Scientist: The target is a bacterial HTH gntR-type domain-containing protein, possibly just one domain of it.

Target sequence: MLIEVDFNSSEAIYIQLRNQIILGIATSTIQEGDSLPSVRQLAETVGVNMHTVNKAYNVLKQEGFISLDKRRGAVIALDADKLKALEEMREQLRIILAKGCCKNITREEVHELVDEIFEEYRALV

Starting minibinder: MNELVKKVIEAKNKEEFLKALKELMEYYEGKEDELDELFGEVIEYLKKVLGAKKHKGHFDPDALYMILMSEDPEPELLEEFLEEFFEVKNQ

Backbone model:
């Protein structure tokens, strides 16, 4: 698993780690049932402390992307609560689309962006 | 060996183990690099105990870090983890 972290970004490191794992799942680089590296192993690989990796993993667990297995550690386990996921997506899209509308981005242009992004993903193949 | 790590390793039951771990984490609050090294020693001890007893598949000591450092810990999972560990250790 290749993790890219930008230490010069304004985005917190743990958010970058969380996003890279979600992108790995969406592109099928990481699959359901896979074990993630231990917190210590990933911290060493990326060059951050274990606390930062642990925070990313706990957020992923809270968001329904991983579960904790006492024998395997952190395991990709997708929470099937689609209604909760749609609600969270709706709230984020509301702000994203409002910004777009303020900048005269049309509905048609938004749909084209969505299609392009989905072409990048092979989600859960 | 660090005296707080020694307390964790010498703990005789889950209550003593948790108390020693909490003391270790509180003493090193704000010193995460040092805490990471000391917790690594705890993890290696747990792996050694499990290996010496030839018990496989019981639990992953690295998962304990996630449980203990969670902002929203799962007490039932932690309890199960420690019951299995001390069952193995006391054989």

All the structures and binding effects we discuss come from computational prediction, not laboratory measurement.

The first mutation is E to D at position 71, in a binder loop. The starting design has no reliable placement on the target, so E71 has no known contacts. Is predicted binding up, down or flat?

Colleague: Up, and this variant becomes the current lead. D71 rests against target N58 and hydrogen-bonds to it through the backbone. The shorter side chain may help the loop settle there.

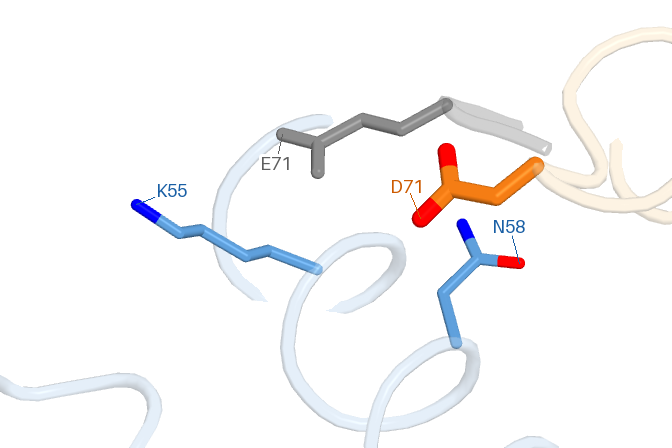
Close-up of E to D at position 71 with target K55 and N58, showing the old side chain in gray, the new one in orange and target residues in blue. Dashes in these pictures mark polar contacts in a single prediction; the text follows the consensus of the predictions, so the two can differ.

Scientist: Next come A to S at position 63, E to I at position 80 and E to G at position 84. Binder A63 grazes target D69, K70 and G73, E80 leans on target K70, and E84 forms salt bridges with target K70 and R71. Is the combination predicted to be beneficial?

Colleague: No, it is highly detrimental, and the binder's position becomes uncertain. Removing two acids beside a basic target loop is a plausible cause, though the three mutations cannot be separated.

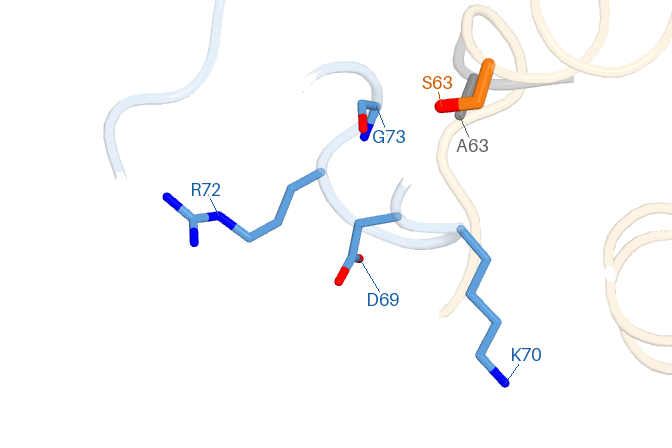
Close-up of A to S at position 63 with target D69, K70, R72 and G73.

Scientist: Binder D36, in helix 3, lies against target M50 and hydrogen-bonds to its backbone and to target H51. Does D to R at position 36 lose predicted affinity?

Colleague: Yes, affinity is lost in the model, along with a dependable pose. Aspartate accepts hydrogen bonds, whereas arginine is a long, positive donor that probably cannot do the same job.

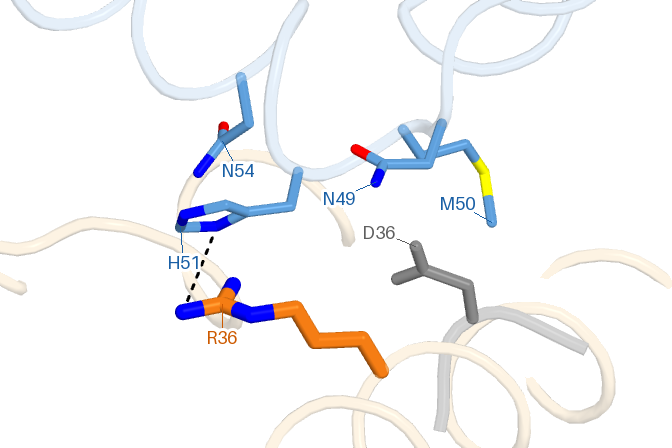
Close-up of D to R at position 36 with target N49, M50, H51 and N54.

Scientist: The binder's loop residue F59 only brushes target K70 and R71. Is F to V at position 59 expected to make it stick better?

Colleague: Yes, predicted binding improves greatly, making this the current lead. V59 nestles against target K70. Binder D60 shifts its backbone hydrogen bond from target R71 to K70 and leans on R71, while binder G57 gains a backbone bond to R71. Binder M66 and S70 lose contacts with target S38 and K61, respectively. The smaller side chain seems to let the two loops fit together better.

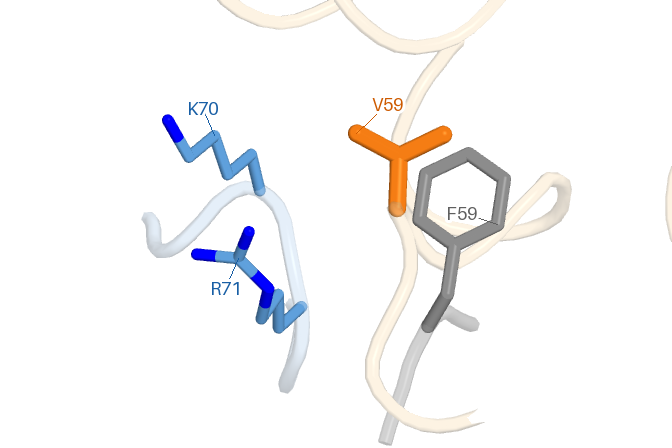
Close-up of F to V at position 59 with target K70 and R71.

Scientist: Binder E84, in helix 5, rests on target K70 and pairs with the charges of both K70 and R71. Does E to Q at position 84 weaken or strengthen the modelled grip?

Colleague: It weakens it. Q84 still touches K70, but the salt bridges are gone, and new packing elsewhere does not compensate. Glutamine is nearly the same shape as glutamate, so the charge is probably what matters.

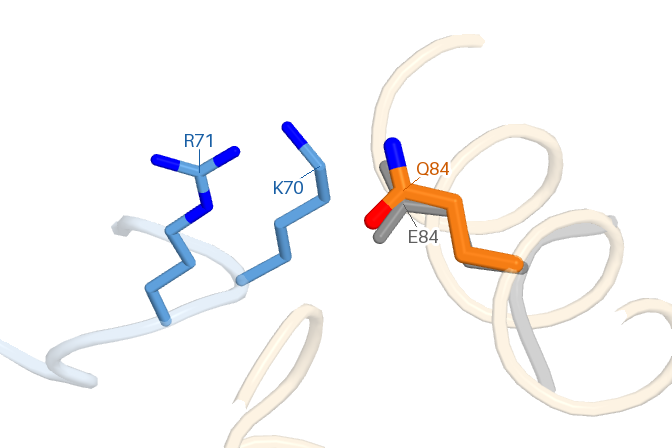
Close-up of E to Q at position 84 with target K70 and R71.

Scientist: Take E to S at position 32, D to P at position 71 and E to P at position 84. Binder E32 touches target H51, D71 holds target N58, and E84 has its salt bridges. Up, down or flat in the prediction?

Colleague: Far down, with no trustworthy docking. Proline lacks a backbone NH and restricts the chain, so it could disturb both the loop and helix 5. The acid at 84 also goes, but no single mutation can be blamed.

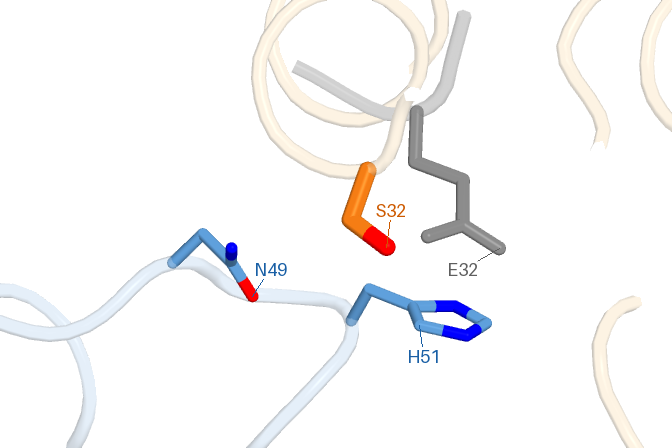
Close-up of E to S at position 32 with target N49 and H51.

Scientist: In a binder loop, E74 forms a salt bridge with target K61. Does the model regard E to V at position 74 as beneficial?

Colleague: No, as detrimental. V74 hardly reaches K61 and has no charge to offer it, which likely explains the decline. Hydrogen bonds from binder D33 to target N49 and binder G57 to target R71 also disappear.

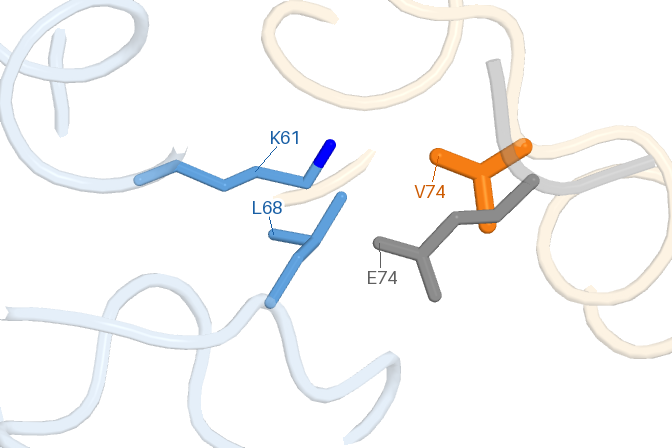
Close-up of E to V at position 74 with target K61 and L68.

Scientist: What about E to K at position 74, replacing that same partner of target K61? Is affinity predicted to fall?

Colleague: Yes, it falls. K74 makes no lasting target contact. Binder D72 also lets go of target K61, although binder S70 and D71 pick it up. Both substitutions suggest that this lysine prefers an acid at 74.

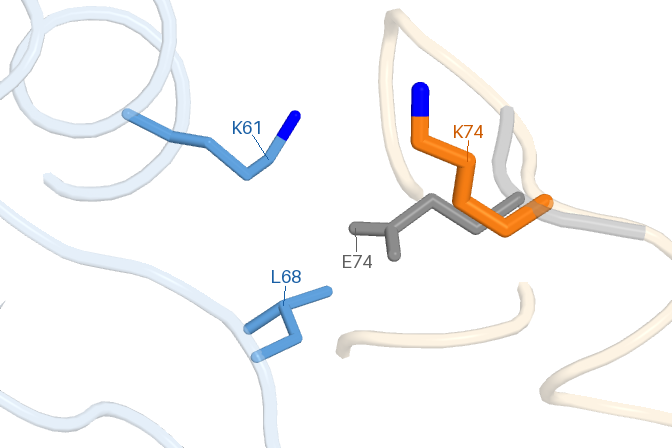
Close-up of E to K at position 74 with target K61 and L68.

Scientist: Now D to N at position 62 with D to E at position 71. Binder D62 sits against target S38 and forms a salt bridge with target R40, while D71 contacts target N58. Should the binder stick better?

Colleague: No, predicted binding worsens. N62 keeps S38 but loses the salt bridge, and binder D33 loses its bond to target N49. E71 retains the N58 contacts and adds a hydrogen bond to target Q62. The missing charge is a reasonable suspect, but this also reverses the favorable first mutation, so either could contribute.

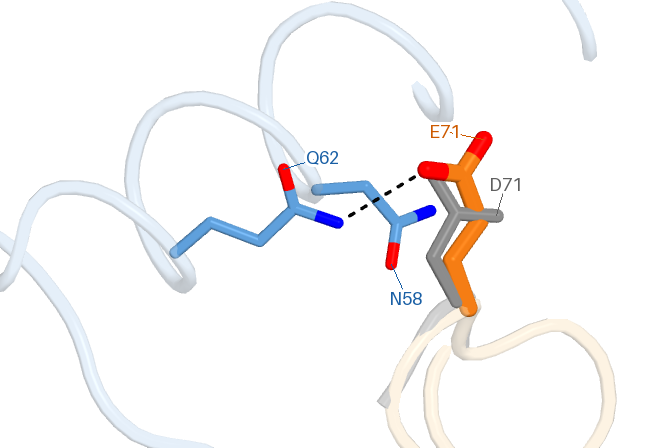
Close-up of D to E at position 71 with target N58 and Q62.

Scientist: Binder I67, in helix 4, lies against target K70. Is I to W at position 67 predicted to weaken or strengthen the grip?

Colleague: It weakens it severely, and the model can no longer place the binder with confidence. Tryptophan may simply be too bulky for that space.

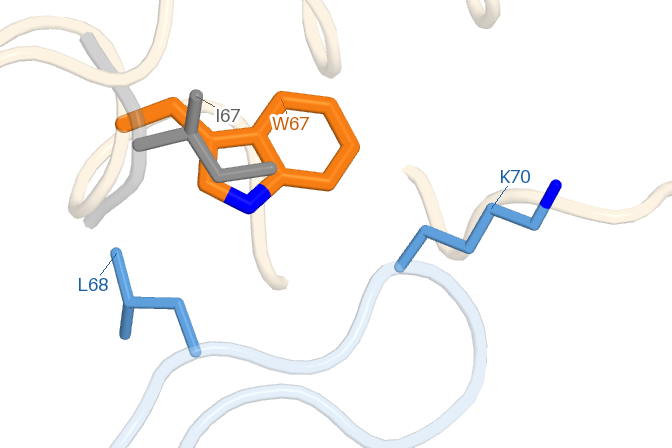
Close-up of I to W at position 67 with target L68 and K70.

Scientist: Consider D to N at position 36 and A to V at position 63. Binder D36 hydrogen-bonds to the backbones of target M50 and H51, and A63 skims target D69, K70 and G73. Is computed binding up, down or flat?

Colleague: Sharply down. V63 sits more snugly against K70 and G73, but N36 scarcely meets M50 and H51, and binder D33 loses target N49. Alongside the arginine result, this suggests a need for aspartate at 36, although crowding by valine is not excluded.

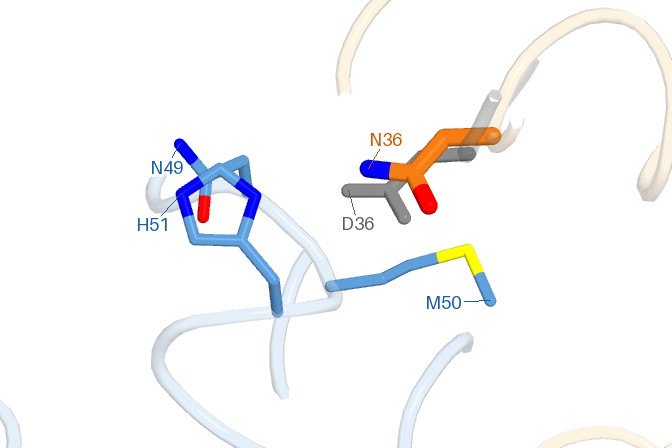
Close-up of D to N at position 36 with target N49, M50 and H51.

Scientist: Another variant has D to L at position 33, I to E at position 67 and M to S at position 69. Binder D33 hydrogen-bonds to target N49, I67 touches target K70, and M69 makes backbone hydrogen bonds with target N54 and N58. Is that expected to benefit engagement?

Colleague: No, it is very detrimental, leaving no clear binding arrangement. Leucine cannot replace aspartate's side-chain hydrogen bond, and helix 4 loses two hydrophobic residues. Any of these could be responsible.

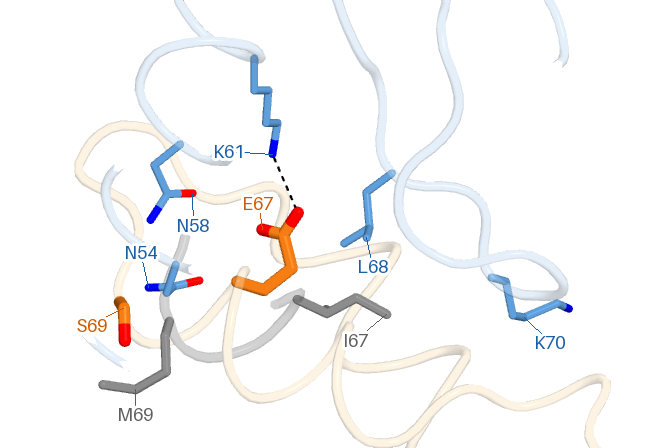
Close-up of M to S at position 69 and I to E at position 67 with target N54, N58, K61, L68 and K70.

Scientist: Binder Y65, in helix 4, fits against target V39, M50 and N54. Does Y to R at position 65 cost predicted affinity?

Colleague: Yes, a great deal. R65 keeps V39 and M50 but loses N54, and binder D33, D36 and M69 each lose a hydrogen bond to the target. A flexible, charged chain probably suits this partly hydrophobic patch less well than a flat ring.

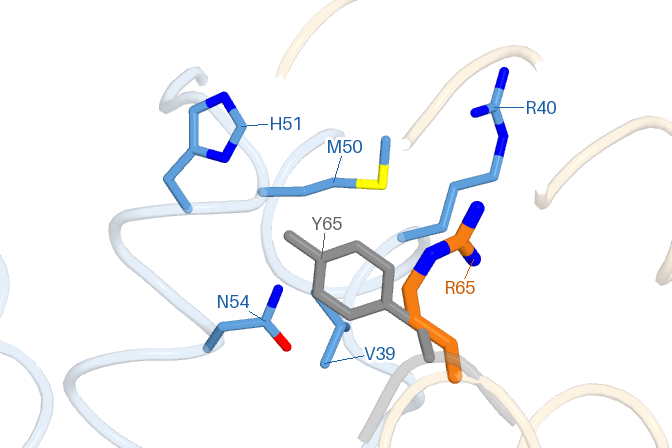
Close-up of Y to R at position 65 with target V39, R40, M50, H51 and N54.

Scientist: And Y to M at position 65, facing the same target V39, M50 and N54? Does that stick better in the model?

Colleague: No, predicted binding is much worse, and the pose becomes unreliable. Hydrophobicity alone seems insufficient, so tyrosine's ring, its hydroxyl or both probably matter.

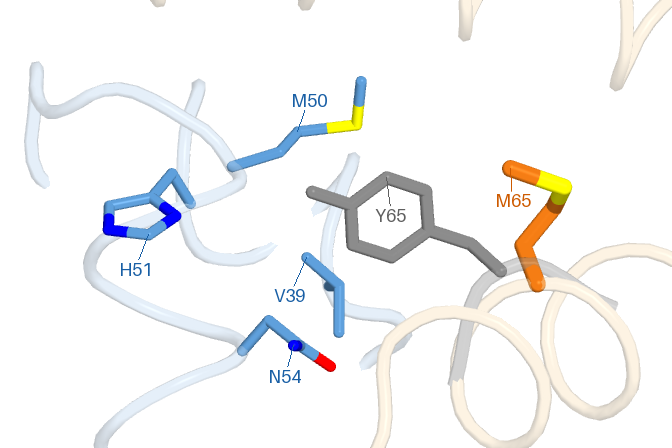
Close-up of Y to M at position 65 with target V39, M50, H51 and N54.

Scientist: Next are E to Q at position 32 and M to F at position 69. Binder E32 rests on target H51, and M69 bonds through the backbone with target N54 and N58. Is the predicted grip weaker or stronger?

Colleague: Stronger, and both mutations enter the current lead. Q32 and F69 keep the same contacts, while binder D36 loses its bond to the target M50 backbone. The contacts do not explain the gain, and neither mutation can take sole credit.

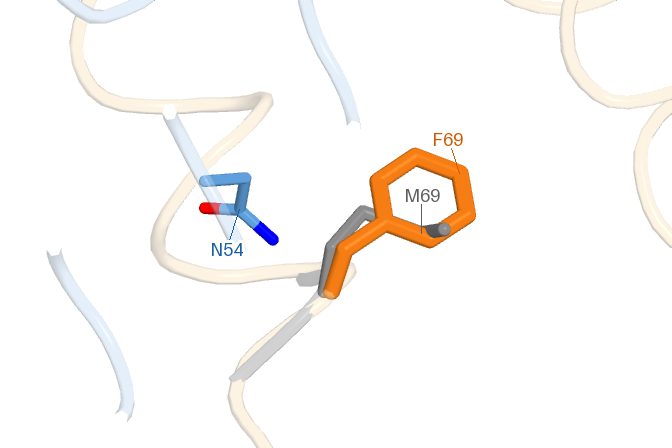
Close-up of M to F at position 69 with target N54.

Scientist: Then there are Q to K at position 32, K to E at position 47 and G to E at position 57. Binder Q32 touches target H51, K47 sits near the like charge of target R40, and G57 makes a backbone bond to target R71. Up, down or flat for predicted binding?

Colleague: Up, so the current lead takes all three. K32 still touches H51, while E47 forms a salt bridge with R40 and E57 forms one with R71. Binder E44 gives up R40, and binder D36 regains the target M50 backbone. Better charge matching is a likely reason, though no mutation is isolated.

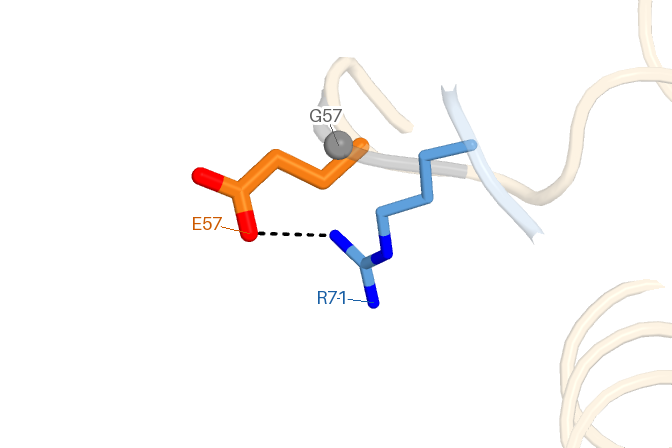
Close-up of G to E at position 57 with target R71.

Scientist: The binder's loop residue S70 lightly touches target N58, K61 and L68. Is S to H at position 70 predicted to be beneficial?

Colleague: No, it is strongly detrimental. H70 presses against all three, but binder D72 loses its backbone hydrogen bond to target K61. The ring may push the loop out of place, so more contact need not mean a better fit.

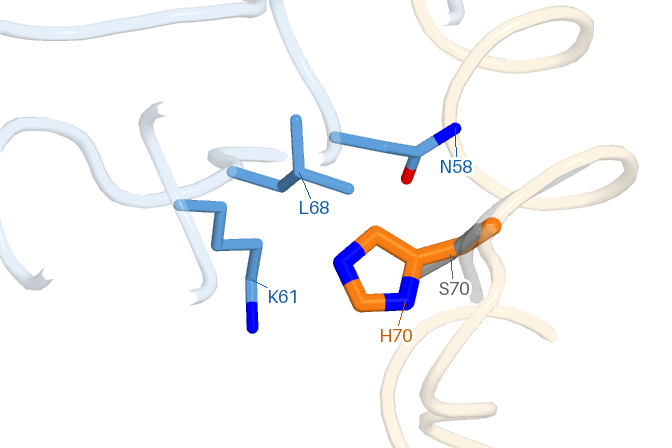
Close-up of S to H at position 70 with target N58, K61 and L68.

Scientist: Which design is best overall?

Colleague: The current lead, with K32, E47, E57, V59, F69 and D71. It has a confidently modelled interface and far better predicted binding than the start.

Final sequence: MNELVKKVIEAKNKEEFLKALKELMEYYEGKKDELDELFGEVIEYLEKVLGAKKHKEHVDPDALYMILFSDDPEPELLEEFLEEFFEVKNQ

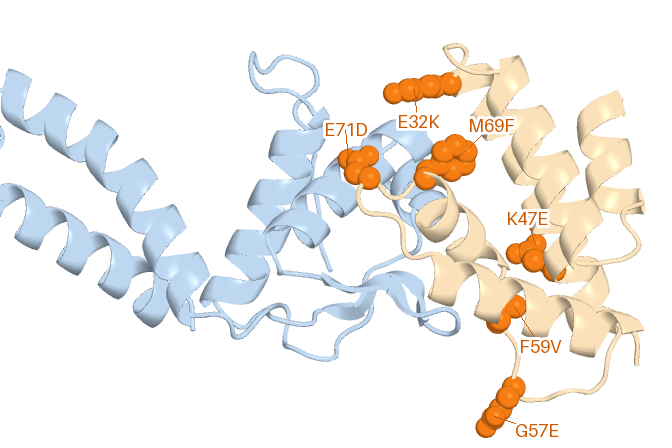
The whole final complex, with the target in pale blue, the binder in pale orange and side chains that differ from the start as orange spheres.

Scientist: What does this target want from a binder?

Colleague: The predictions favor acids facing its basic residues: binder E47 and D62 at target R40, E74 at target K61, and E57, E80 and E84 at target K70 and R71. The evidence is clearest for 74 and 84, which were changed alone. They also favor binder D33 and D36 as hydrogen-bond partners for target N49, M50 and H51.

In the middle, they favor binder Y65 against target V39, M50 and N54, beside binder M66, which meets target V39, Y57, L68 and G73 but was never varied. Binder F69, D71 and D72 supply backbone hydrogen bonds along target N54, N58 and K61, and a compact V59 lets binder D60 pair with the target K70 backbone.

The predictions argue against neutralizing or reversing the interface acids, replacing the binder's tyrosine at 65, or putting bulky rings at binder positions 59, 67 and 70.